Mutating a nanobody against cyanophycinase

The target is cyanophycinase from Sphingopyxis: MSARPGPLFVIGGHEDKEGGRKILGAIAAELGEGTLVVATIASAKRDGYFEAYCKGFAPLGVGRLVELYLDDRDQAGDPARARMIDQAGGIFFTGGDQSRLMTLIKDTPIDTAVRALHERGGLVAGTSAGASAQGETMLVGGGGEETPRIGDIKLAPGLGLIPDSIIDQHFAERGRIGRLVGAVAHCPRCLGIGIDEDTALRIEAGTARVIGSGGVTIVDASRAIHSNAAGATPAATVSLHGATLHALGEGDRFDLTARIPGAD

The starting binder is a nanobody (VHH): QVQLQESGGGLVQAGGSLRLSCAASGSISSINGMGWYRQAPGKQREFVAISLRQTEVYAGSVKGRFTISRDNAKNTVYLQMNSLEPEDTAVYYCNVMNRNSDYWGQGTQVTVSA

Here is the predicted structure of the unmutated complex.
Amino acid sequence: MSARPGPLFVIGGHEDKEGGRKILGAIAAELGEGTLVVATIASAKRDGYFEAYCKGFAPLGVGRLVELYLDDRDQAGDPARARMIDQAGGIFFTGGDQSRLMTLIKDTPIDTAVRALHERGGLVAGTSAGASAQGETMLVGGGGEETPRIGDIKLAPGLGLIPDSIIDQHFAERGRIGRLVGAVAHCPRCLGIGIDEDTALRIEAGTARVIGSGGVTIVDASRAIHSNAAGATPAATVSLHGATLHALGEGDRFDLTARIPGAD
Amino acid sequence: QVQLQESGGGLVQAGGSLRLSCAASGSISSINGMGWYRQAPGKQREFVAISLRQTEVYAGSVKGRFTISRDNAKNTVYLQMNSLEPEDTAVYYCNVMNRNSDYWGQGTQVTVSA
Repeated sequence: MSARPGPLFVIGGHEDKEGGRKILGAIAAELGEGTLVVATIASAKRDGYFEAYCKGFAPLGVGRLVELYLDDRDQAGDPARARMIDQAGGIFFTGGDQSRLMTLIKDTPIDTAVRALHERGGLVAGTSAGASAQGETMLVGGGGEETPRIGDIKLAPGLGLIPDSIIDQHFAERGRIGRLVGAVAHCPRCLGIGIDEDTALRIEAGTARVIGSGGVTIVDASRAIHSNAAGATPAATVSLHGATLHALGEGDRFDLTARIPGAD
Repeated sequence: QVQLQESGGGLVQAGGSLRLSCAASGSISSINGMGWYRQAPGKQREFVAISLRQTEVYAGSVKGRFTISRDNAKNTVYLQMNSLEPEDTAVYYCNVMNRNSDYWGQGTQVTVSA
């Protein structure tokens, strides 16, 4: 049987680690007996994130976890670190700074190993910064609650596991709709995906499903008739006409290629 | 409905060693993790070590000095504490995790004299 790309879990942040653990439980169920690599790379120092996820996953039957941390980009070239991923059933990217994460791993053997893991059916999960990193393009600047202005929107490449996407996180809780619209105005081809706290998209074979207590907001500008991002000064307010918005709740599905929602 | 029996605490001079044990009994049919926490006077309970089936994790303050191990046939977790320091003085609590449930022992006192 040919290998098929594995599931992606794209988590908006602050997922439940003590109560029902719905998102972690789904990850544990699909991981099975495999090793979970917990990549704490987005954090500037080791602040107990690995220990927290070991505690969070322990009741769910995940018995083999290893921490992957990098002090610098040279360490991302170490074959032993890539081998950790090669031998894993899944990888979980913790929160922190997605710019740090991508600066350390983009175009390194780690980046290659993550893609190979996904392509051979392994699980890739990420929360907050680790969610944003899974997209093709990351939103790395811009305030959430302010009027979106052209010059405030900053984009950078992500891991590219989800083609034609921009993923935002802590979405409702930090009022980030404006900056997501701004990001999509800068990349009308990209599907804007805002994920609330304690909420995830599970993506497999181009189909997404919502898990968790919050919602997912989709901004689709593929049929937009106007964006001012190319021609306006940095101080100009973002202008985007004709985008489609979807608000998705738990159990809803979304076809990422056809861009069609479905109810559970 | 899990009962925990801790033992092995006591008084020891700085630089010495102790070994703690915690045996679990009762409704134990899916223990996923066993570990140790500690609480010094006037401080909050803090993580020390946890043993999963194939992973051991240590707090930074004890790494290299403490070793956790398990005997799964006996549902018993051990904490070997070497190179003890006065700052290790605390009540040590056994923790057993089973399908979204935490069970805690009564605690055993460890006192490290200067």

The site runs from a target helix bearing F50, E51, C54, K55 and A58, through the P59–G63 loop, into a strand at R64 and L65. The binder's CDR1 meets A58 and P59, framework residue F47 rests on E51, and CDR2 stretches from helix to strand, with R53 reaching a salt bridge to target E33. Numbering is sequential along each chain and follows no antibody scheme.

Every structure and binding outcome here is predicted, and none is measured. Each candidate is built on and compared with the parent, the best design so far. All mutations are in the binder.

Candidate 1. With G33A in CDR1, the binder is predicted to bind much better. Glycine makes no steady contact, whereas the new methyl group packs against target A58, plausibly filling a small hydrophobic gap beside the helix. Binder R99 also gains a backbone hydrogen bond with target P59, while binder L52 loses touch with target G63. This candidate becomes the parent.

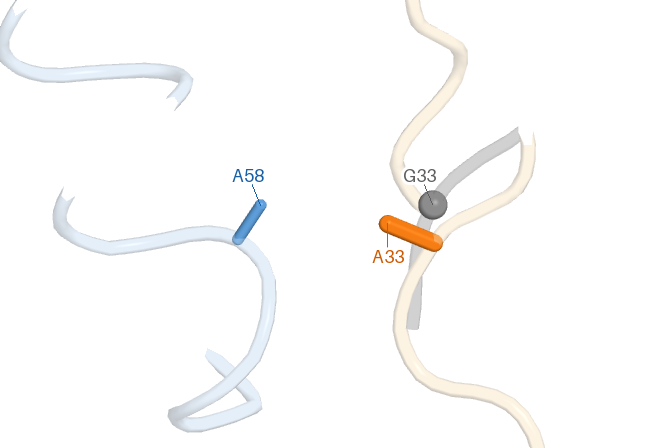
G33A beside target A58, with the old side chain in gray, the new one in orange and target residues in blue. Throughout, dashed lines are the polar contacts of just the one model drawn; the text counts only contacts that most of the models share.

Candidate 2. Together, N32H, L52D, R53V and R99M seem to diminish predicted affinity sharply. No reliable pose emerges. In the parent, N32 and R99 hydrogen-bond to the backbone of target P59, L52 packs on target A58, and R53 pairs with target E33. Putting a carboxylate in place of a packed leucine could be costly, but the mutations cannot be judged separately. The parent stays.

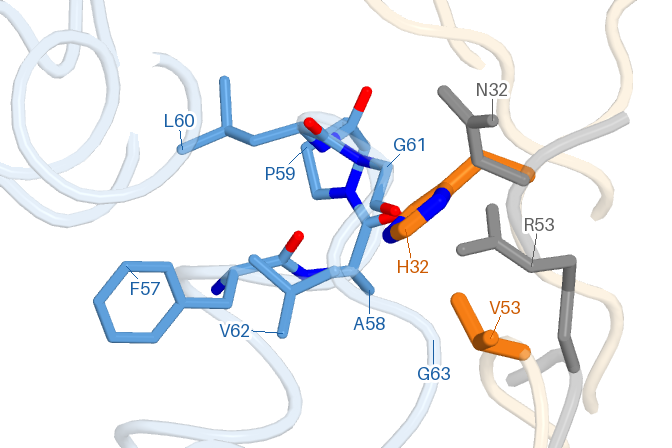
N32H and R53V laid onto the parent's pose, near target residues F57 through G63.

Candidate 3. V57L, in CDR2, greatly weakens computed affinity for the target. Leucine packs on target E51 and C54 just as valine does, so the contacts do not explain the loss. The longer side chain may fit poorly so close to the helix. Valine is kept.

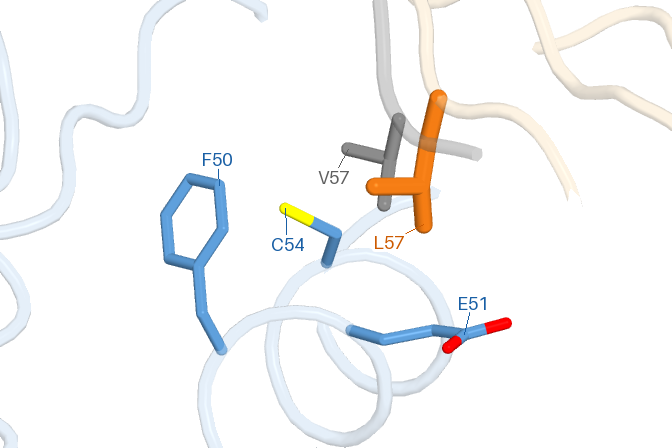
V57L beside target F50, E51 and C54.

Candidate 4. With A33K, R53Y, T55R and Y58W in place, the binder is expected to bind far worse. The model cannot settle on a pose. Long, charged side chains replace A33, which sits on target A58, and T55, which hydrogen-bonds to the backbone of target L65. The arginine that pairs with target E33 also goes, and Y58, which only grazes target E51, grows larger. Crowding is a plausible cause, and the set is dropped.

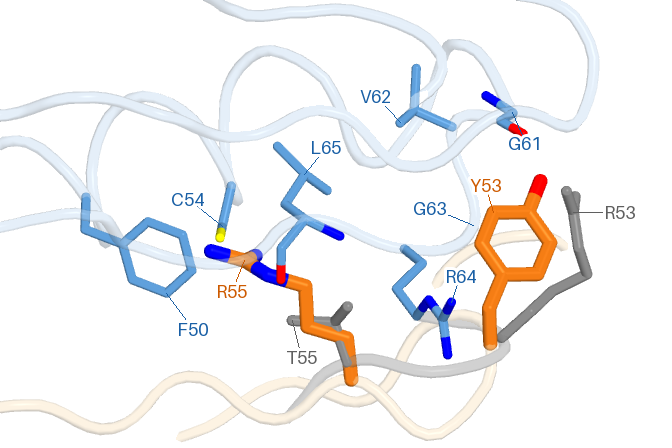
R53Y and T55R laid onto the parent's pose, near target F50, C54 and G61 through L65.

Candidate 5. Q54Y, V57G, M97H and N98T together appear to enhance predicted affinity. In CDR2, Y54 keeps the backbone hydrogen bond with target G63 and packs on both G63 and R64; a flat ring is chemically well suited to lying against an arginine. G57 gives up valine's packing and only brushes target E51. In CDR3, H97 covers target A58 and P59 as methionine does, and T98 remains marginal.

Elsewhere, binder I50, L52 and T55 gain packing on target K55, G63 and F50, respectively, while R53 and R99 lose their hydrogen bonds to the target loop's backbone. CDR2 may be seating more snugly, though no single mutation can take the credit. All four pass into the new parent.

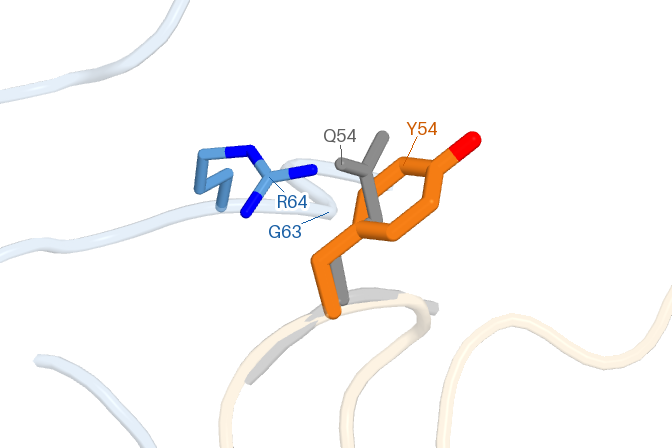
Q54Y beside target G63 and R64.

Candidate 6. R53G lowers modelled affinity severely and leaves no dependable pose. The parent's arginine forms a salt bridge with target E33 and packs on target G63. Glycine can do neither, and may also loosen CDR2. This result alone cannot say which loss matters most. The parent is unchanged.

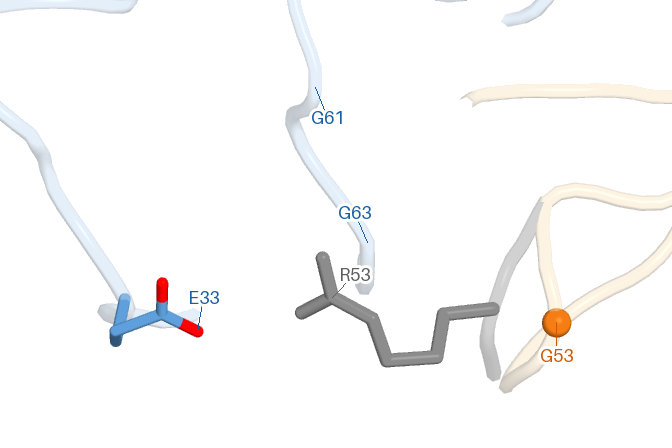
R53G laid onto the parent's pose, near target E33, G61 and G63.

Candidate 7. Carrying N32Q, R53M, Y58F and T98I, the binder is predicted to bind much worse. Its placement on the target becomes uncertain. The parent's N32 hydrogen-bonds to the backbone of target P59 and packs on P59 and G61, a geometry that glutamine's extra carbon could upset. Methionine removes the charge at position 53, while positions 58 and 98 have little direct contact to lose. None of the four is kept.

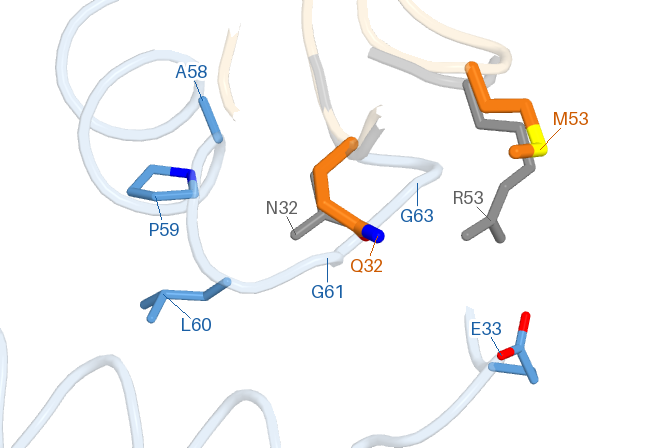
N32Q and R53M laid onto the parent's pose, near target E33, A58 through G61, and G63.

Candidate 8. N32Y, A33F, R53E and Y54W seem to cut predicted affinity steeply. No trustworthy complex forms in the model. Aromatic rings replace the compact CDR1 residues that fit against target A58 and P59, glutamate brings a like charge toward target E33, and tryptophan enlarges the ring beside target R64. Crowding and repulsion could both contribute. The parent stands.

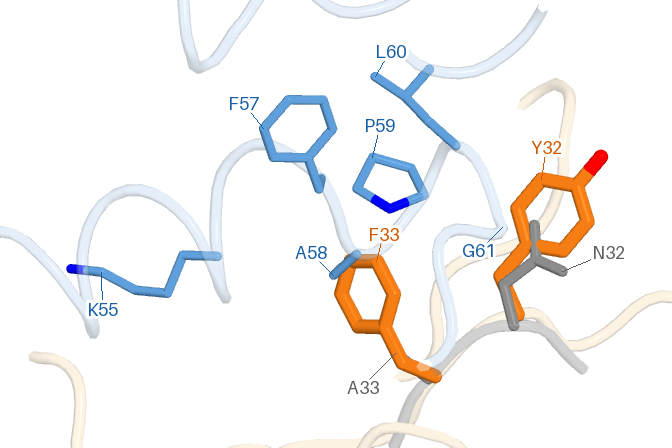
N32Y and A33F laid onto the parent's pose, near target K55 and F57 through G61.

Candidate 9. The combination L52P, R53K, Y54T and T55I strongly weakens computed affinity. With this stretch of CDR2 rewritten, the pose is unresolved. Proline restricts the backbone where leucine packs on target A58 and G63, and lysine alters the partner of target E33. Threonine removes the ring from target R64, and isoleucine lacks the hydroxyl that can hydrogen-bond to the backbone of target L65. The cause cannot be narrowed down, and the candidate is set aside.

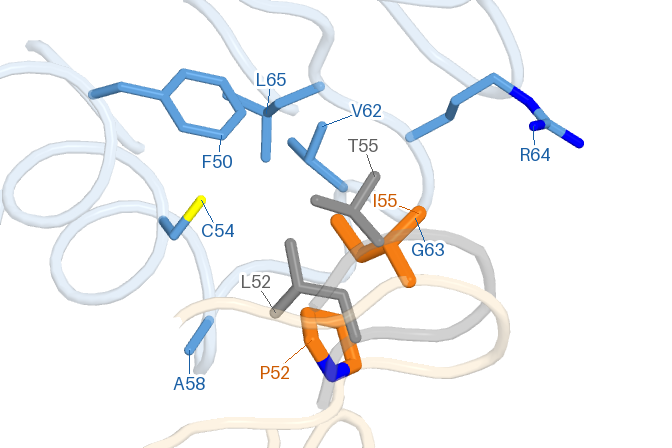
T55I and L52P laid onto the parent's pose, near target F50, C54, A58 and V62 through L65.

Candidate 10. With Y54L, the binder is expected to bind worse. Leucine preserves the backbone hydrogen bond with target G63 and still touches R64, but no longer packs on G63. Binder T55 gains contact with target L65, apparently too little to compensate. The tyrosine's broad face probably covers this patch better than a branched side chain, and it stays.

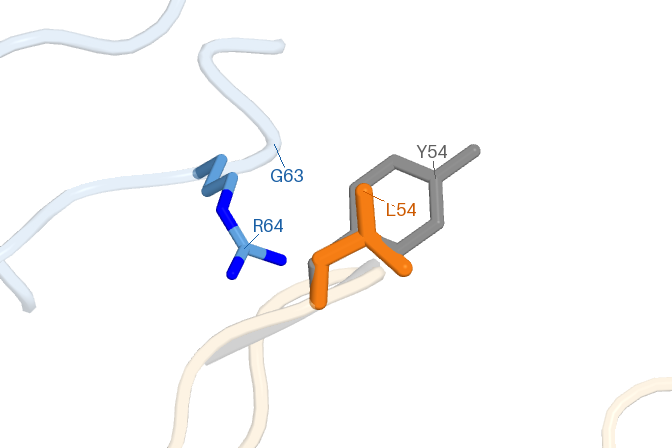
Y54L beside target G63 and R64.

Candidate 11. I28T, S30G, R53K and D102E together appear to raise predicted affinity. Positions 28 and 30 in CDR1 and 102 in CDR3 have no steady target contact before or after. K53 still packs on target G63 but loses the salt bridge with E33. Meanwhile, binder I50 and L52 gain packing on target C54, and T55 on target L65.

The salt bridge is therefore dispensable in this setting, which suggests that R53G suffers more from lost packing or added flexibility. Closer hydrophobic contact may explain the gain, though its source among the four mutations is unknown. This candidate is the new parent.

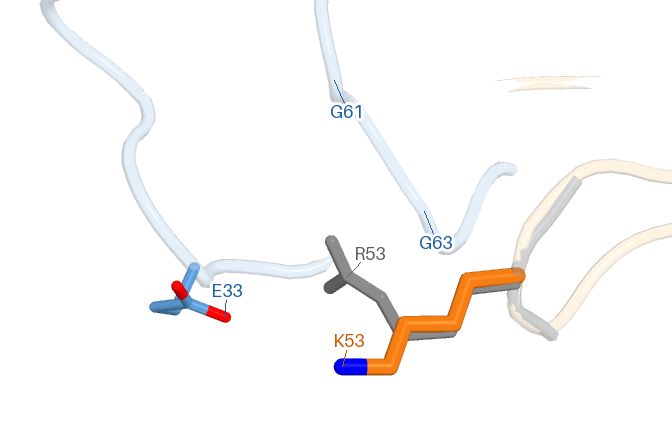
R53K near target E33, G61 and G63.

Candidate 12. Y54N markedly reduces modelled affinity. Asparagine still touches target R64 and makes a backbone hydrogen bond to it, but both the hydrogen bond and the packing with target G63 disappear. As with leucine, a smaller side chain seems to cover the site less well, and here the backbone pairing shifts too. Tyrosine is retained.

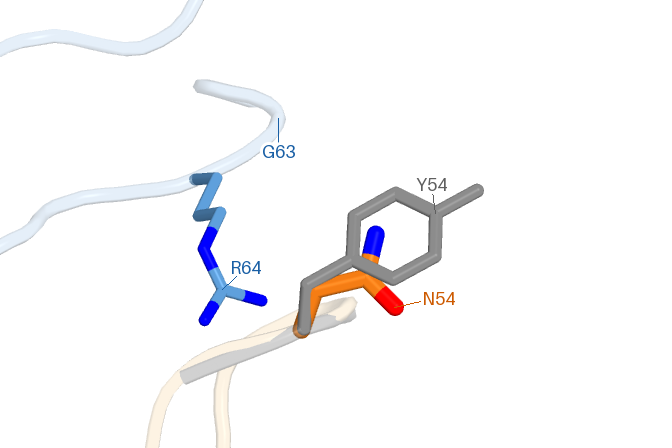
Y54N beside target G63 and R64.

Candidate 13. With N32H, A33S, Y54S and Y58D, the binder is predicted to bind far worse. The model offers no convincing pose. Histidine replaces the amide at target P59, serine adds polarity against target A58, and another serine strips away the ring at target G63 and R64. Aspartate also puts a negative charge near target E51. Any of these could hurt, and the parent remains.

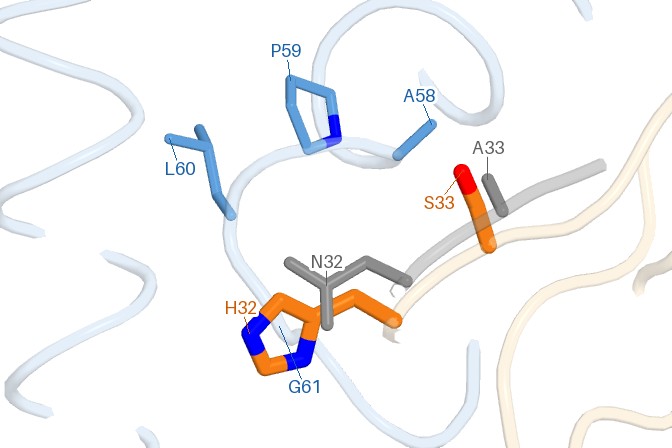
N32H and A33S near target A58, P59, L60 and G61.

Candidate 14. H97Q seems to diminish computed affinity greatly. Histidine packs on target A58 and P59, whereas glutamine reaches only P59. Binder I50 and L52 also lose contact with target C54, although T55 gains hydrogen bonding to target G63. Position 97 may help seat the binder against the helix, and the added hydrogen bonding does not appear to repay the lost packing. Histidine stays.

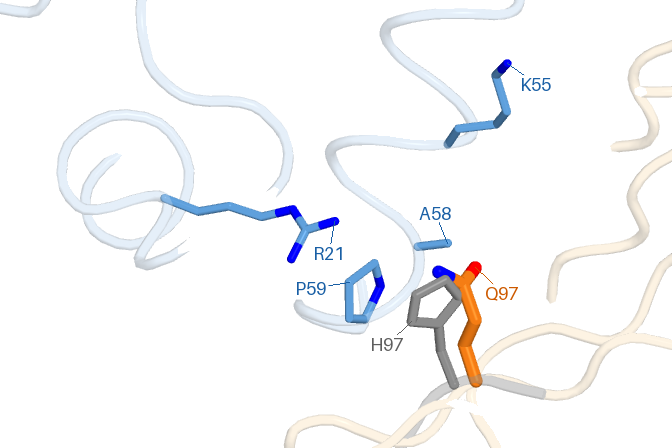
H97Q near target R21, K55, A58 and P59.

Candidate 15. Y58W weakens predicted affinity drastically, with no well-defined pose remaining. The parent's tyrosine hardly meets target E51, so its contacts do not account for so large an effect. The bulkier ring might disturb the shape of CDR2. The mutation is dropped.

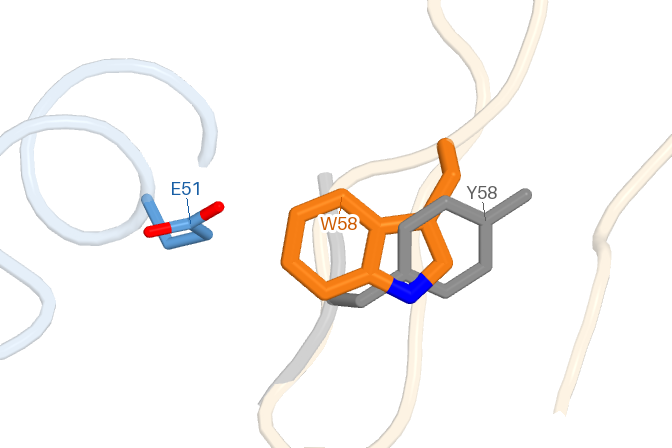
Y58W laid onto the parent's pose, near target E51.

Candidate 16. With L52M, Y54L, G57A and H97A in place, the binder is expected to bind much worse. M52 adds target L65 to leucine's contacts, A57 packs on target E51, and A97 still touches target A58 and P59. L54 packs on target R64 and V66 but leaves G63, whose backbone now pairs with binder K53. Binder R99 gains a salt bridge with target E33 and packing on G61.

In CDR1, however, N32 loses its hold on target P59 and A33 loses A58. The binder seems to shift into an arrangement whose new contacts cannot replace the old ones. The parent is kept.

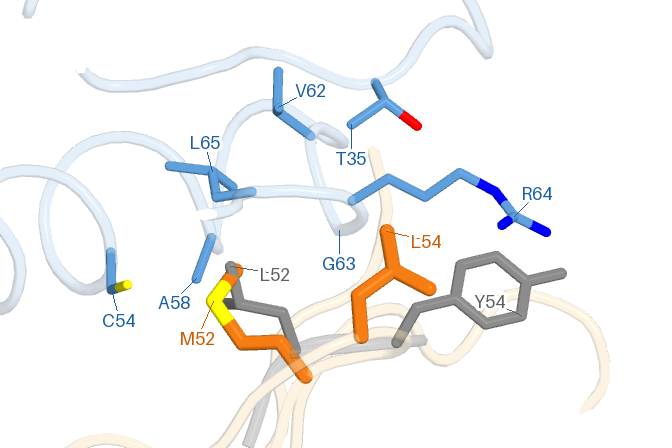
L52M and Y54L near target T35, C54, A58 and V62 through L65.

The best design overall is candidate 11, which carries I28T, S30G, G33A, R53K, Q54Y, V57G, M97H, N98T and D102E. It is predicted to bind far better than the starting nanobody, and its interface is modelled with confidence.

Its sequence is: QVQLQESGGGLVQAGGSLRLSCAASGSTSGINAMGWYRQAPGKQREFVAISLKYTEGYAGSVKGRFTISRDNAKNTVYLQMNSLEPEDTAVYYCNVHTRNSEYWGQGTQVTVSA

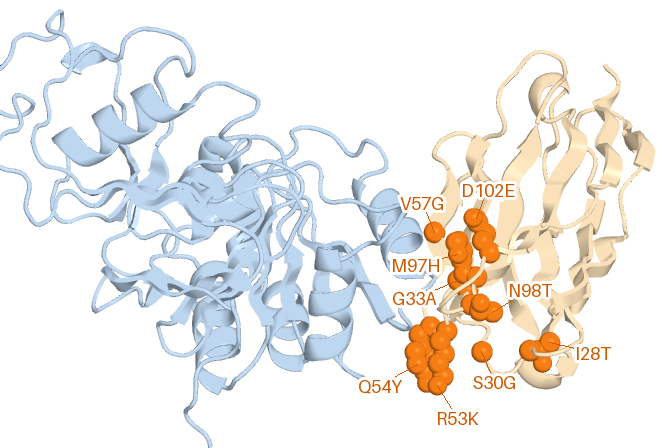
The whole final complex, with the target in pale blue, the binder in pale orange and side chains that differ from the start as orange spheres.

Against this target, the predictions favor close packing along the helix and hydrogen bonds to the exposed backbone beyond it. Around target A58 and P59, they favor a small alanine at binder position 33 and histidine over glutamine at 97, alongside N32, which bonds to the P59 backbone. Hydrophobic F47, I50 and L52 cover the helix from target E51 to A58.

At target G63 and R64, the predictions favor a long side chain at binder position 53, with lysine sufficient, and tyrosine at 54, its backbone paired with G63. T55 packs on target F50 and L65 and bonds to the L65 backbone. Support for N32, F47, I50, L52 and T55 comes mainly from their contacts, since none is mutated alone.

The clearest things to avoid are glycine at 53, leucine or asparagine at 54, leucine at 57, tryptophan at 58 and glutamine at 97. Bulky residues at 32 and 33 also look unpromising, though they appear only in combinations. A salt bridge to target E33 seems optional, and the predictions favor preserving the fit around C54, A58, P59 and G63 over adding polar contacts at its expense.